# Editing a minibinder against a DUF1798 family protein

The surface in front of us is mostly helical, with loops at its edges. It offers a patch of aromatic and aliphatic side chains, bordered by acidic and basic ones. It belongs to our target, a DUF1798 family protein from Bacillaceae, and a 72-residue minibinder covers it.

Target sequence: MDKGGGAMEKELKALTKRLQQYNEQLLLIARRAREQNEEPDFFGDVKPMAEEVQAVAERWKDAASRWVRHARPKYVHERQIEAAADHMAKLCVEAFYPSVPERRIKQYSQAVAYTLALVKERLDDTSEAGKERF

Starting binder sequence: SLNLSPEELDELLRGIAALMRRGRSPDEILEKIQKKTGVDQREAARLFLKGMEWDDENPYGASYYDDDYFDQ

Predicted starting complex, target first:
């Protein structure tokens, strides 16, 4: 039954976009944290963000992994999906802490951005193959 | 304040990393840290962060199948 496949790809696109937005948001949080150079309020600021982002990342990982297994998109592998979700789960906490080196934050963020962009591109490819040619 | 040997601290941080890899929530991990170590919430949050940093530095050190440090 293919009708669930279209709904899954639509959900995956939405989750991918949400994670892209969180990824950008976390870079701003990281910069602010290092400008302030203070221990964050874990229960007031860190934990709520972490719970929100980790929930979306988990849903994304499940949807993306199923998509990879079913659609076999070119150059996207389950290990990349798992790594991106793991990076997001850490970024949403580590970004708040000036003690975590900014180069690690940027490295994780860049790796996540690459994988999210690749997933989005492959989703567009599978739905738009051969559509636009000059 | 926690008084652990370097080896004991390493085992604790590995245990935290393993819980993270199993997908346990921050609330669950913090509760387990407090039960195991007796530290307050603020120190538990610091140990949680150290566990993440440990996992970053030891990507093959903790696995889904490791014994649950916090259940021992």
């Amino acid at each position: 039954m293919d009708k669930g496949g279209g709904a899954m790809e639509k959900e995956l696109k939405a989750l991918t976009k949400r994670l892209q937005q969180y990824n950008e948001q976390l870079l701003l949080i990281a910069r602010r944290a290092r400008e302030q150079n203070e221990e964050p309020d874990f229960f007031g600021d860190v934990k709520p963000m972490a719970e929100e982002v980790q929930a979306v990342a988990e849903r994304w990982k499940d949807a993306a992994s199923r998509w990879v297994r079913h659609a076999r998109p070119k150059y996207v592998h389950e290990r990349q999906i798992e790594a991106a979700a793991d990076h997001m789960a850490k970024l949403c906490v580590e970004a708040f802490y000036p003690s975590v080196p900014e180069r690690r934050i940027k490295q994780y963020s860049q790796a996540v951005a690459y994988t999210l962009a690749l997933v989005k591109e492959r989703l567009d490819d599978t739905s738009e193959a051969g559509k636009e040619r000059f | 304040s926690l008084n652990l040997s370097p080896e004991e601290l390493d085992e604790l941080l590995r245990g935290i990393a393993a819980l993270m890899r199993r997908g346990r929530s921050p609330d669950e991990i913090l509760e387990k840290i407090q039960k195991k170590t007796g530290v307050d919430q603020r120190e538990a949050a610091r140990l949680f962060l150290k566990g993440m940093e440990w996992d970053d530095e030891n990507p093959y050190g903790a696995s889904y199948y490791d014994d649950d440090y916090f259940d021992q």

Every structure and outcome here comes from a prediction model, so real binding may differ.

At the start, the binder's second and third helices make most of the contacts. They lie over the target's nonpolar F42, F43, V93 and Y97, and form salt bridges with its E39, K47, K90 and R104. We compare each variant with the working design, the best so far. Edits always name binder residues.

## F48→N and E57→R

We begin in the third helix, where binder F48 rests against target F42 and binder E57 just grazes target R104.

This variant is predicted to bind worse, so we keep the starting design. The model cannot place it reliably, which leaves no new contacts to inspect. Asparagine probably suits an aromatic neighbour poorly, and arginine could bring positive charge near target R104. Either edit might be responsible.

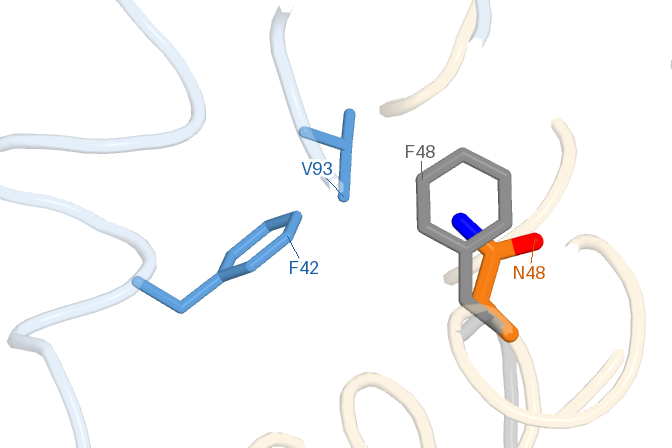
F48→N near target F42 and V93, with the variant laid onto the earlier pose; in close-ups the old side chain is gray, the new one orange and target residues blue. These views use one predicted model apiece and draw its polar contacts as dashes; the discussion ignores those that don't recur across predictions.

## M52→W and D56→M

Binder M52 lies against target K90 and V93. Binder D56 forms salt bridges with target K90 and R104 and a hydrogen bond with Y108, though it is also near the acidic E94.

The pair is predicted to destabilize the complex, and we leave it behind. No dependable binding position emerges. Methionine cannot replace aspartate's salt bridges, and tryptophan may be too bulky for position 52.

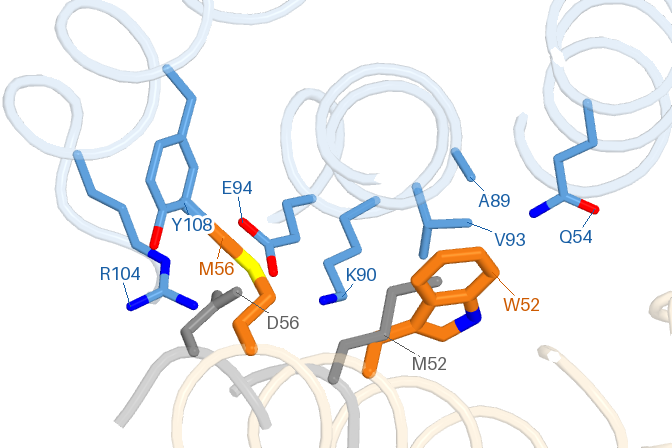
D56→M and M52→W with target residues including K90, V93, R104 and Y108.

## E53→H and D56→E

Binder E53 only brushes target E94, S99 and V100. Binder D56, with its links to target K90, R104 and Y108, now keeps its charge but grows by one carbon.

By the model, this variant is less likely to bind, and the working design stands. Its placement is uncertain. The polar network may need aspartate's exact reach, but the histidine could equally be the cause.

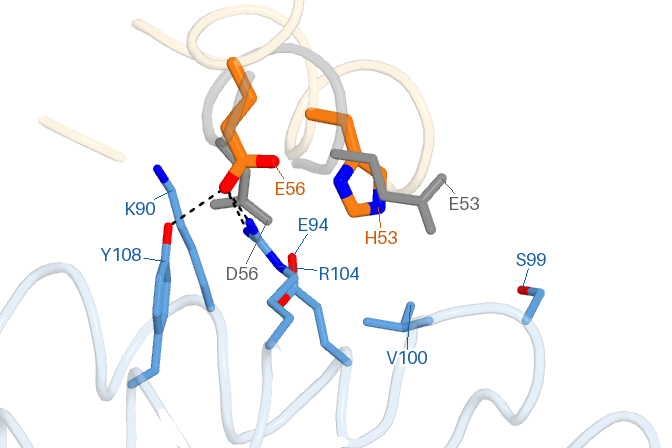
D56→E and E53→H with target K90, E94, V100, R104 and Y108.

## E31→R and Y65→F

Binder E31 is in the second helix and binder Y65 is in a loop near the end of the chain. Neither has a consistent contact with the target.

Together, these edits are predicted to bind far better, and both enter the working design.

Neither new residue makes a steady target contact either, but the interface shifts elsewhere. Binder P26 gains target F42 and V93, and binder R42 gains target E39. Meanwhile, binder A45 and F48 lose their packing with target F42, and binder D56 loses its packing with target R104. Direct contacts do not explain the gain. An effect on the binder's own fold or charge balance is plausible, and we cannot credit either edit alone.

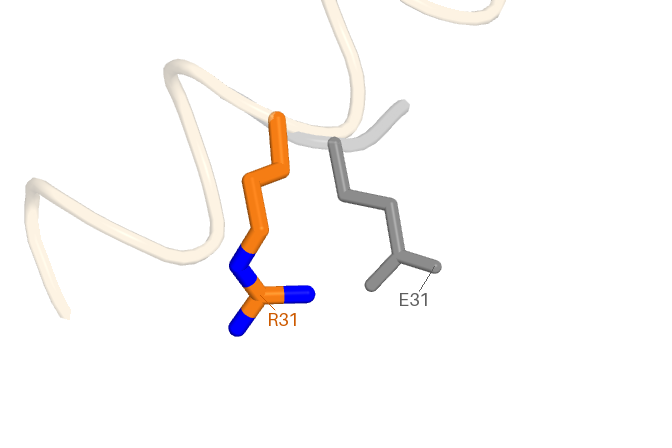
E31→R, with no target residue close enough to be drawn.

## R42→Y and A45→F

Both edits put aromatic rings on the third helix. In the working design, binder R42 leans on target E39, and the small binder A45 meets target Y97.

Predicted binding is far worse, so neither edit stays. The model finds no trustworthy arrangement for the two proteins. Tyrosine removes a positive charge beside an acid, while phenylalanine may overfill the space that alanine occupies.

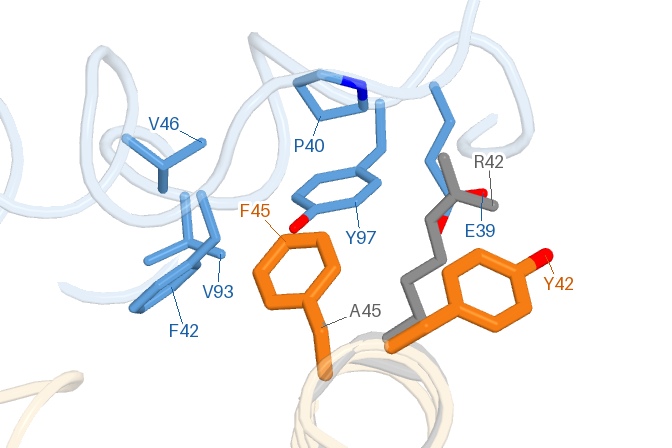
R42→Y and A45→F, laid onto the earlier pose, with target residues including E39, F42, V93 and Y97.

## F48→S

Here is a single edit. Binder F48, which now sits against target V93, becomes a small, polar serine.

The model predicts a large destabilization of the complex, and we retain phenylalanine. The variant has no reliable placement. This time we can assign the loss to one position. The ring probably fills a nonpolar space at the interface and may also support the binder's core. That reading fits the earlier variant with asparagine here.

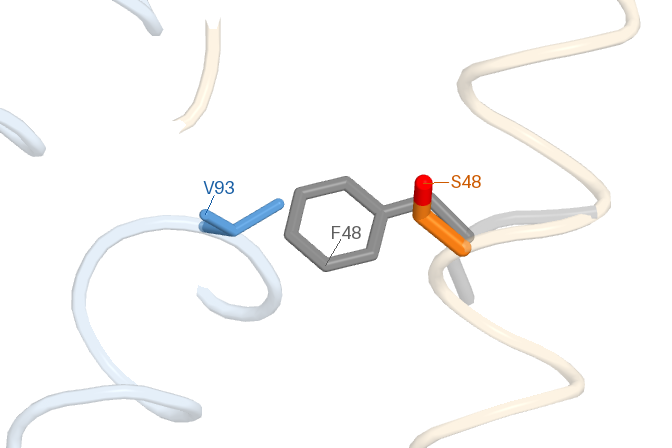
F48→S beside target V93, with the variant laid onto the earlier pose.

## D27→E

Binder D27, near the start of the second helix, touches target K47. The edit lengthens it while preserving its charge.

This variant is predicted to bind better and becomes the working design.

Binder E27 lies against both target F43 and K47, and forms a salt bridge with the lysine. The extra carbon seems to let it cover the ring while its carboxylate reaches the positive charge. It also approaches the acidic target E51, a cost that is apparently outweighed.

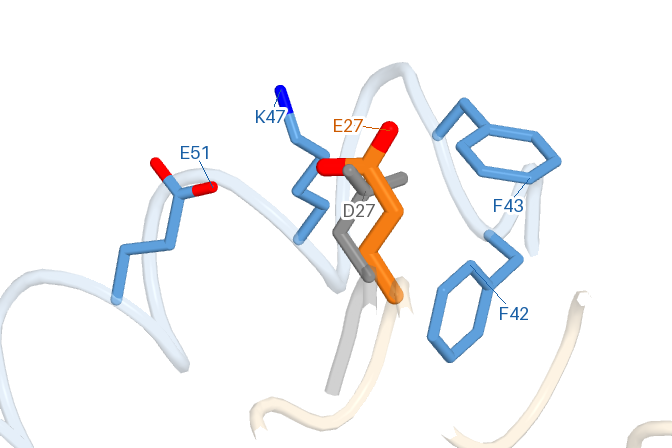
D27→E with target F42, F43, K47 and E51.

## M52→Q

Binder M52 now touches target K90, V93 and E94. Glutamine is similar in length but has a polar tip.

Predicted binding is about the same, and methionine stays.

Binder Q52 still lies along target K90, and it hydrogen bonds to that residue's backbone and to target E94. The contact with target V93 is gone. The new hydrogen bonds appear to compensate for the lost nonpolar packing.

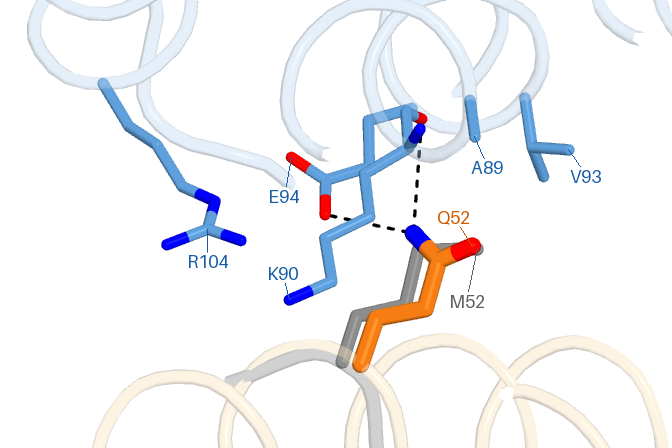
M52→Q with target residues including K90, V93 and E94.

## M20→L and R42→H

Binder M20 reaches from the first helix to target K90, and binder R42 lies against target E39.

With both replaced, the binder is far less likely to bind, by the model, and we discard the pair. We get no credible view of its interface. Leucine may lack methionine's reach, and histidine is shorter than arginine and mostly uncharged, so it is probably a weaker partner for glutamate.

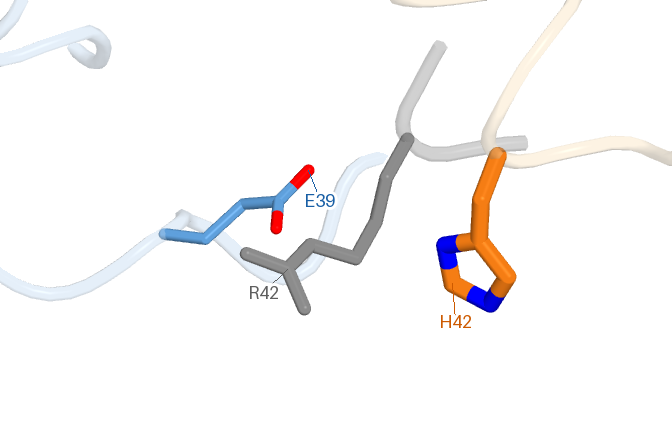
R42→H beside target E39.

## R42→I and M52→W

These edits replace binder R42, next to target E39, and binder M52, next to target K90, V93 and E94.

The complex is predicted to be strongly destabilized, so the working design is unchanged. Once more the binder's position is unresolved. Every variant that replaces binder R42 has lost ground, as have both with tryptophan at 52. That suggests a need for positive charge at one site and a slim side chain at the other, although none of those edits comes alone.

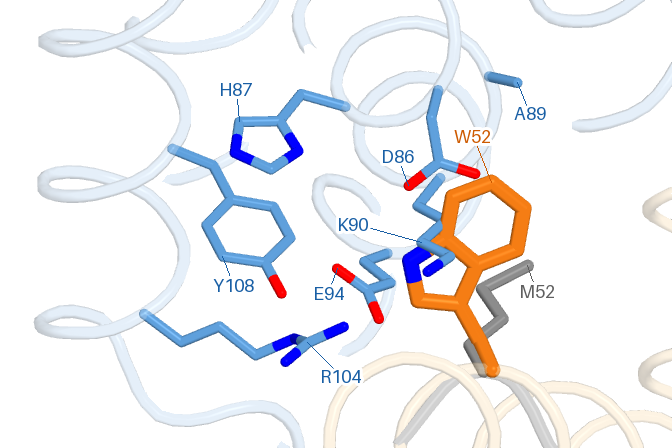
M52→W, laid onto the earlier pose, with target residues including D86, K90, E94 and R104.

## S25→Y and R31→V

Now we move to the rim. Binder S25, in the loop before the second helix, skims target Q54, while binder R31 makes only glancing contact with target F43.

The prediction is for far worse binding, and we keep neither edit. The model cannot settle on a complex, and such light contacts do not explain why. Perhaps the binder's own structure suffers, since a serine just before a helix often caps it, and valine favors helices less than arginine does.

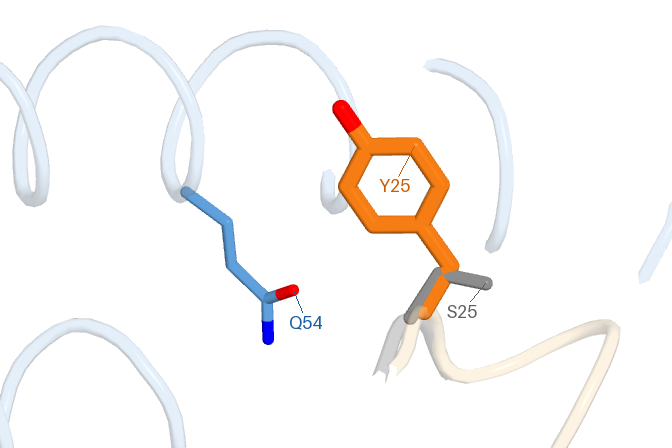
S25→Y near target Q54, with the variant laid onto the earlier pose.

## R31→E and L49→A

One edit returns binder R31, at the fringe of target F43, to its starting glutamate. The other trims binder L49, which nestles among target E94, Y97 and V100.

This variant is predicted to bind far worse and is set aside. It has no well-defined position on the target. Alanine probably leaves a gap against target Y97 and V100, but the reversal at 31 may also undo some of the earlier gain.

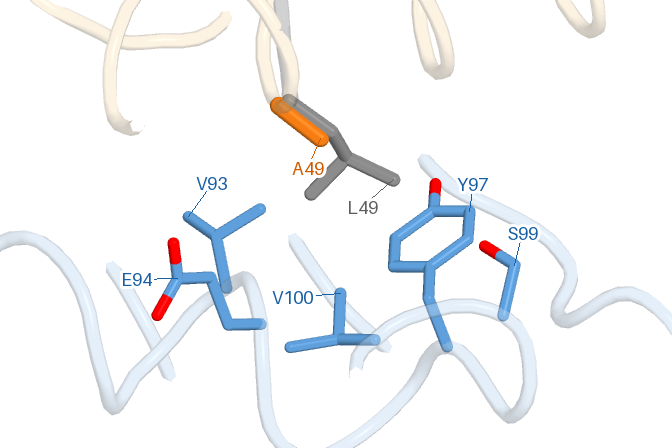
L49→A, laid onto the earlier pose, with target residues including E94, Y97 and V100.

## R31→K and L49→E

At the same sites, binder R31 near target F43 keeps a positive charge, while binder L49, among target E94, Y97 and V100, acquires a negative one.

By the model, binding becomes far less likely, so both old residues remain. Again the placement is unreliable. Glutamate would bring charge into a largely nonpolar site and close to target E94. Because lysine is a mild substitution, suspicion falls on position 49, though its effect is not isolated.

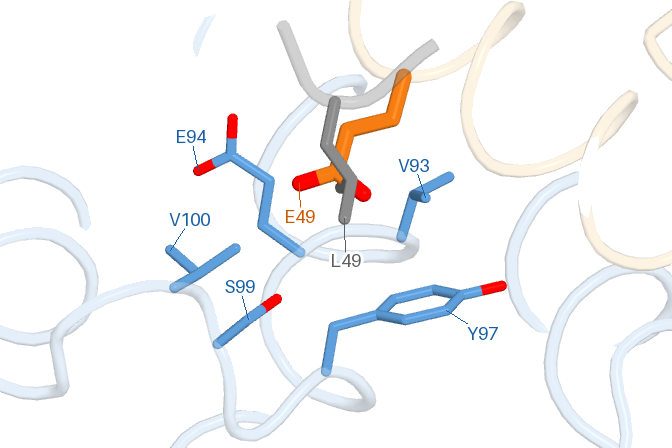
L49→E with target residues including E94, Y97 and V100.

## P26→W and A45→M

Both edits add bulk. Binder P26 touches target Q54 and V93, and binder A45 touches target Y97.

The pair is predicted to destabilize the complex greatly, and we do not carry it forward.

Here we can inspect the interface. Binder W26 contacts target F42, K47, A50 and Q54, with a hydrogen bond to Q54, and binder M45 spreads over target F42, V93 and Y97. Yet binder L30 loses target F43. The larger side chains may prop the helices away from their best fit. More contacts at the edited sites need not mean better predicted binding.

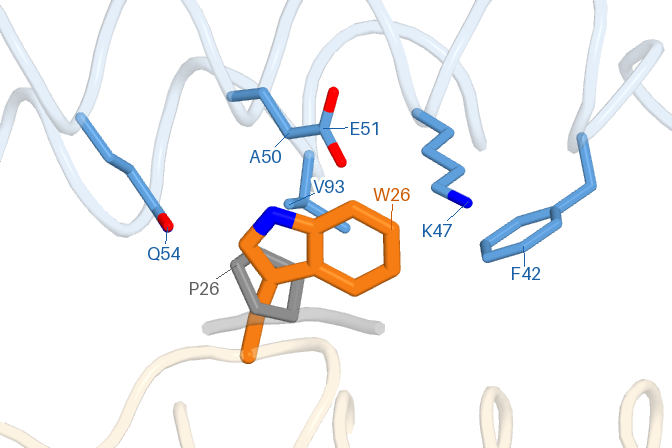
P26→W with target residues including F42, K47, A50 and Q54.

## G15→A and L30→V

Binder G15 lies in the first helix, without a lasting target contact. Binder L30 sits against target F42 and F43.

Better binding is predicted, and the working design takes both edits.

Binder V30 keeps both aromatic partners, and binder A15 still makes no steady contact, so the contacts offer no clear explanation. Alanine may steady the helix, or the smaller valine may allow a snugger fit.

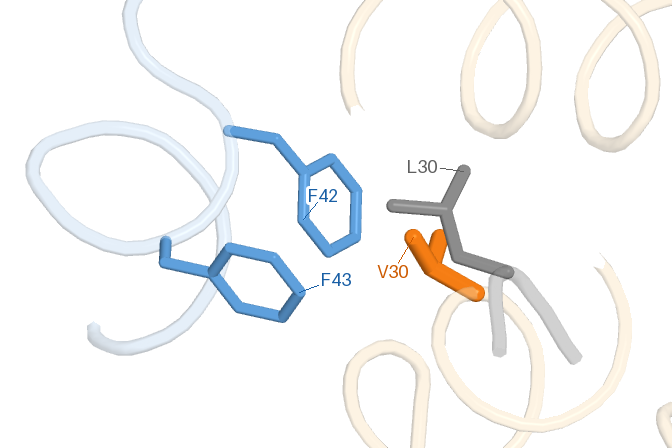
L30→V against target F42 and F43.

## Q41→P

Binder Q41, early in the third helix, lies against target F42 and F43 and hydrogen bonds to the backbone of target F42.

The predicted stability of the complex hardly changes, and we keep glutamine.

Binder P41 retains only target F43. Elsewhere, binder P26 gains target F42, while binder R42 loses its packing with target E39. These shifts may roughly cancel, and proline is often tolerated at the start of a helix. The hydrogen bond seems dispensable.

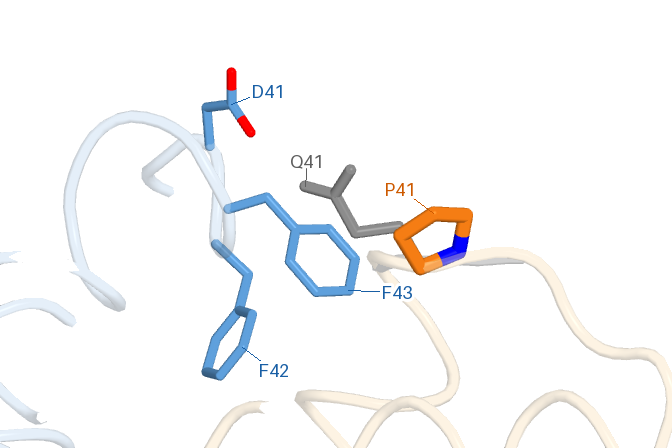
Q41→P with target D41, F42 and F43.

## R24→T and E27→L

Binder R24, in a loop, lightly touches target Q54. Binder E27 contacts target F43 and forms a salt bridge with target K47, close to target E51.

This variant is predicted to bind worse, leaving the working design as it is.

Binder T24 still only grazes target Q54. Binder L27 keeps target F43 and K47 and avoids the repulsion from E51, but it cannot form the salt bridge. Binder A45 also loses target Y97. The missing salt bridge is a likely cause, though the loop edit may contribute.

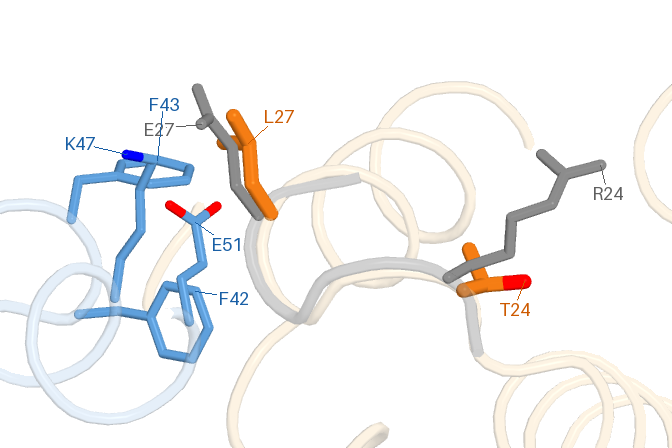
E27→L and R24→T with target F42, F43, K47 and E51.

## The final design and what the target wants

The best design overall carries G15→A, D27→E, L30→V, E31→R and Y65→F. It is predicted to bind far better than the start, and the model is confident about its interface.

Final binder sequence: SLNLSPEELDELLRAIAALMRRGRSPEEIVRKIQKKTGVDQREAARLFLKGMEWDDENPYGASYFDDDYFDQ

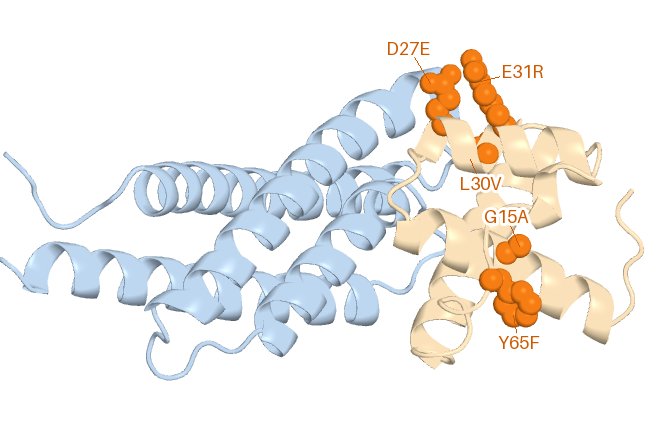
The final complex, with the target pale blue, the binder pale orange and the side chains that differ from the start as orange spheres.

The predictions favor closely fitted nonpolar side chains at the centre. Binder F48 covers target F42 and V93, and has the clearest support from a single edit. Binder L49 meets target Y97 and V100, and binder V30 meets target F42 and F43. Compact residues appear to suit binder positions 26 and 45. Position 52 accepts a slender methionine or glutamine, and position 41 accepts glutamine or proline.

Around that centre, they favor complementary charge. Glutamate at binder position 27 reaches target K47 and F43. Binder R42 and R46 pair with target E39, binder D55 and D56 with target K90, and D56 also with target R104 and Y108. Binder R31, which now rests on target F43, and binder F65 are worth keeping together, although their benefit remains unexplained.

The edits to avoid, by these predictions, put small or polar residues at binder positions 48 and 49, add bulk at 26, 45 or 52, or disturb the charged residues at 27, 42 and 56 that the final design uses. Most of these warnings rest on paired edits, so they are less certain than the preferences for phenylalanine over serine at 48 and glutamate over aspartate at 27.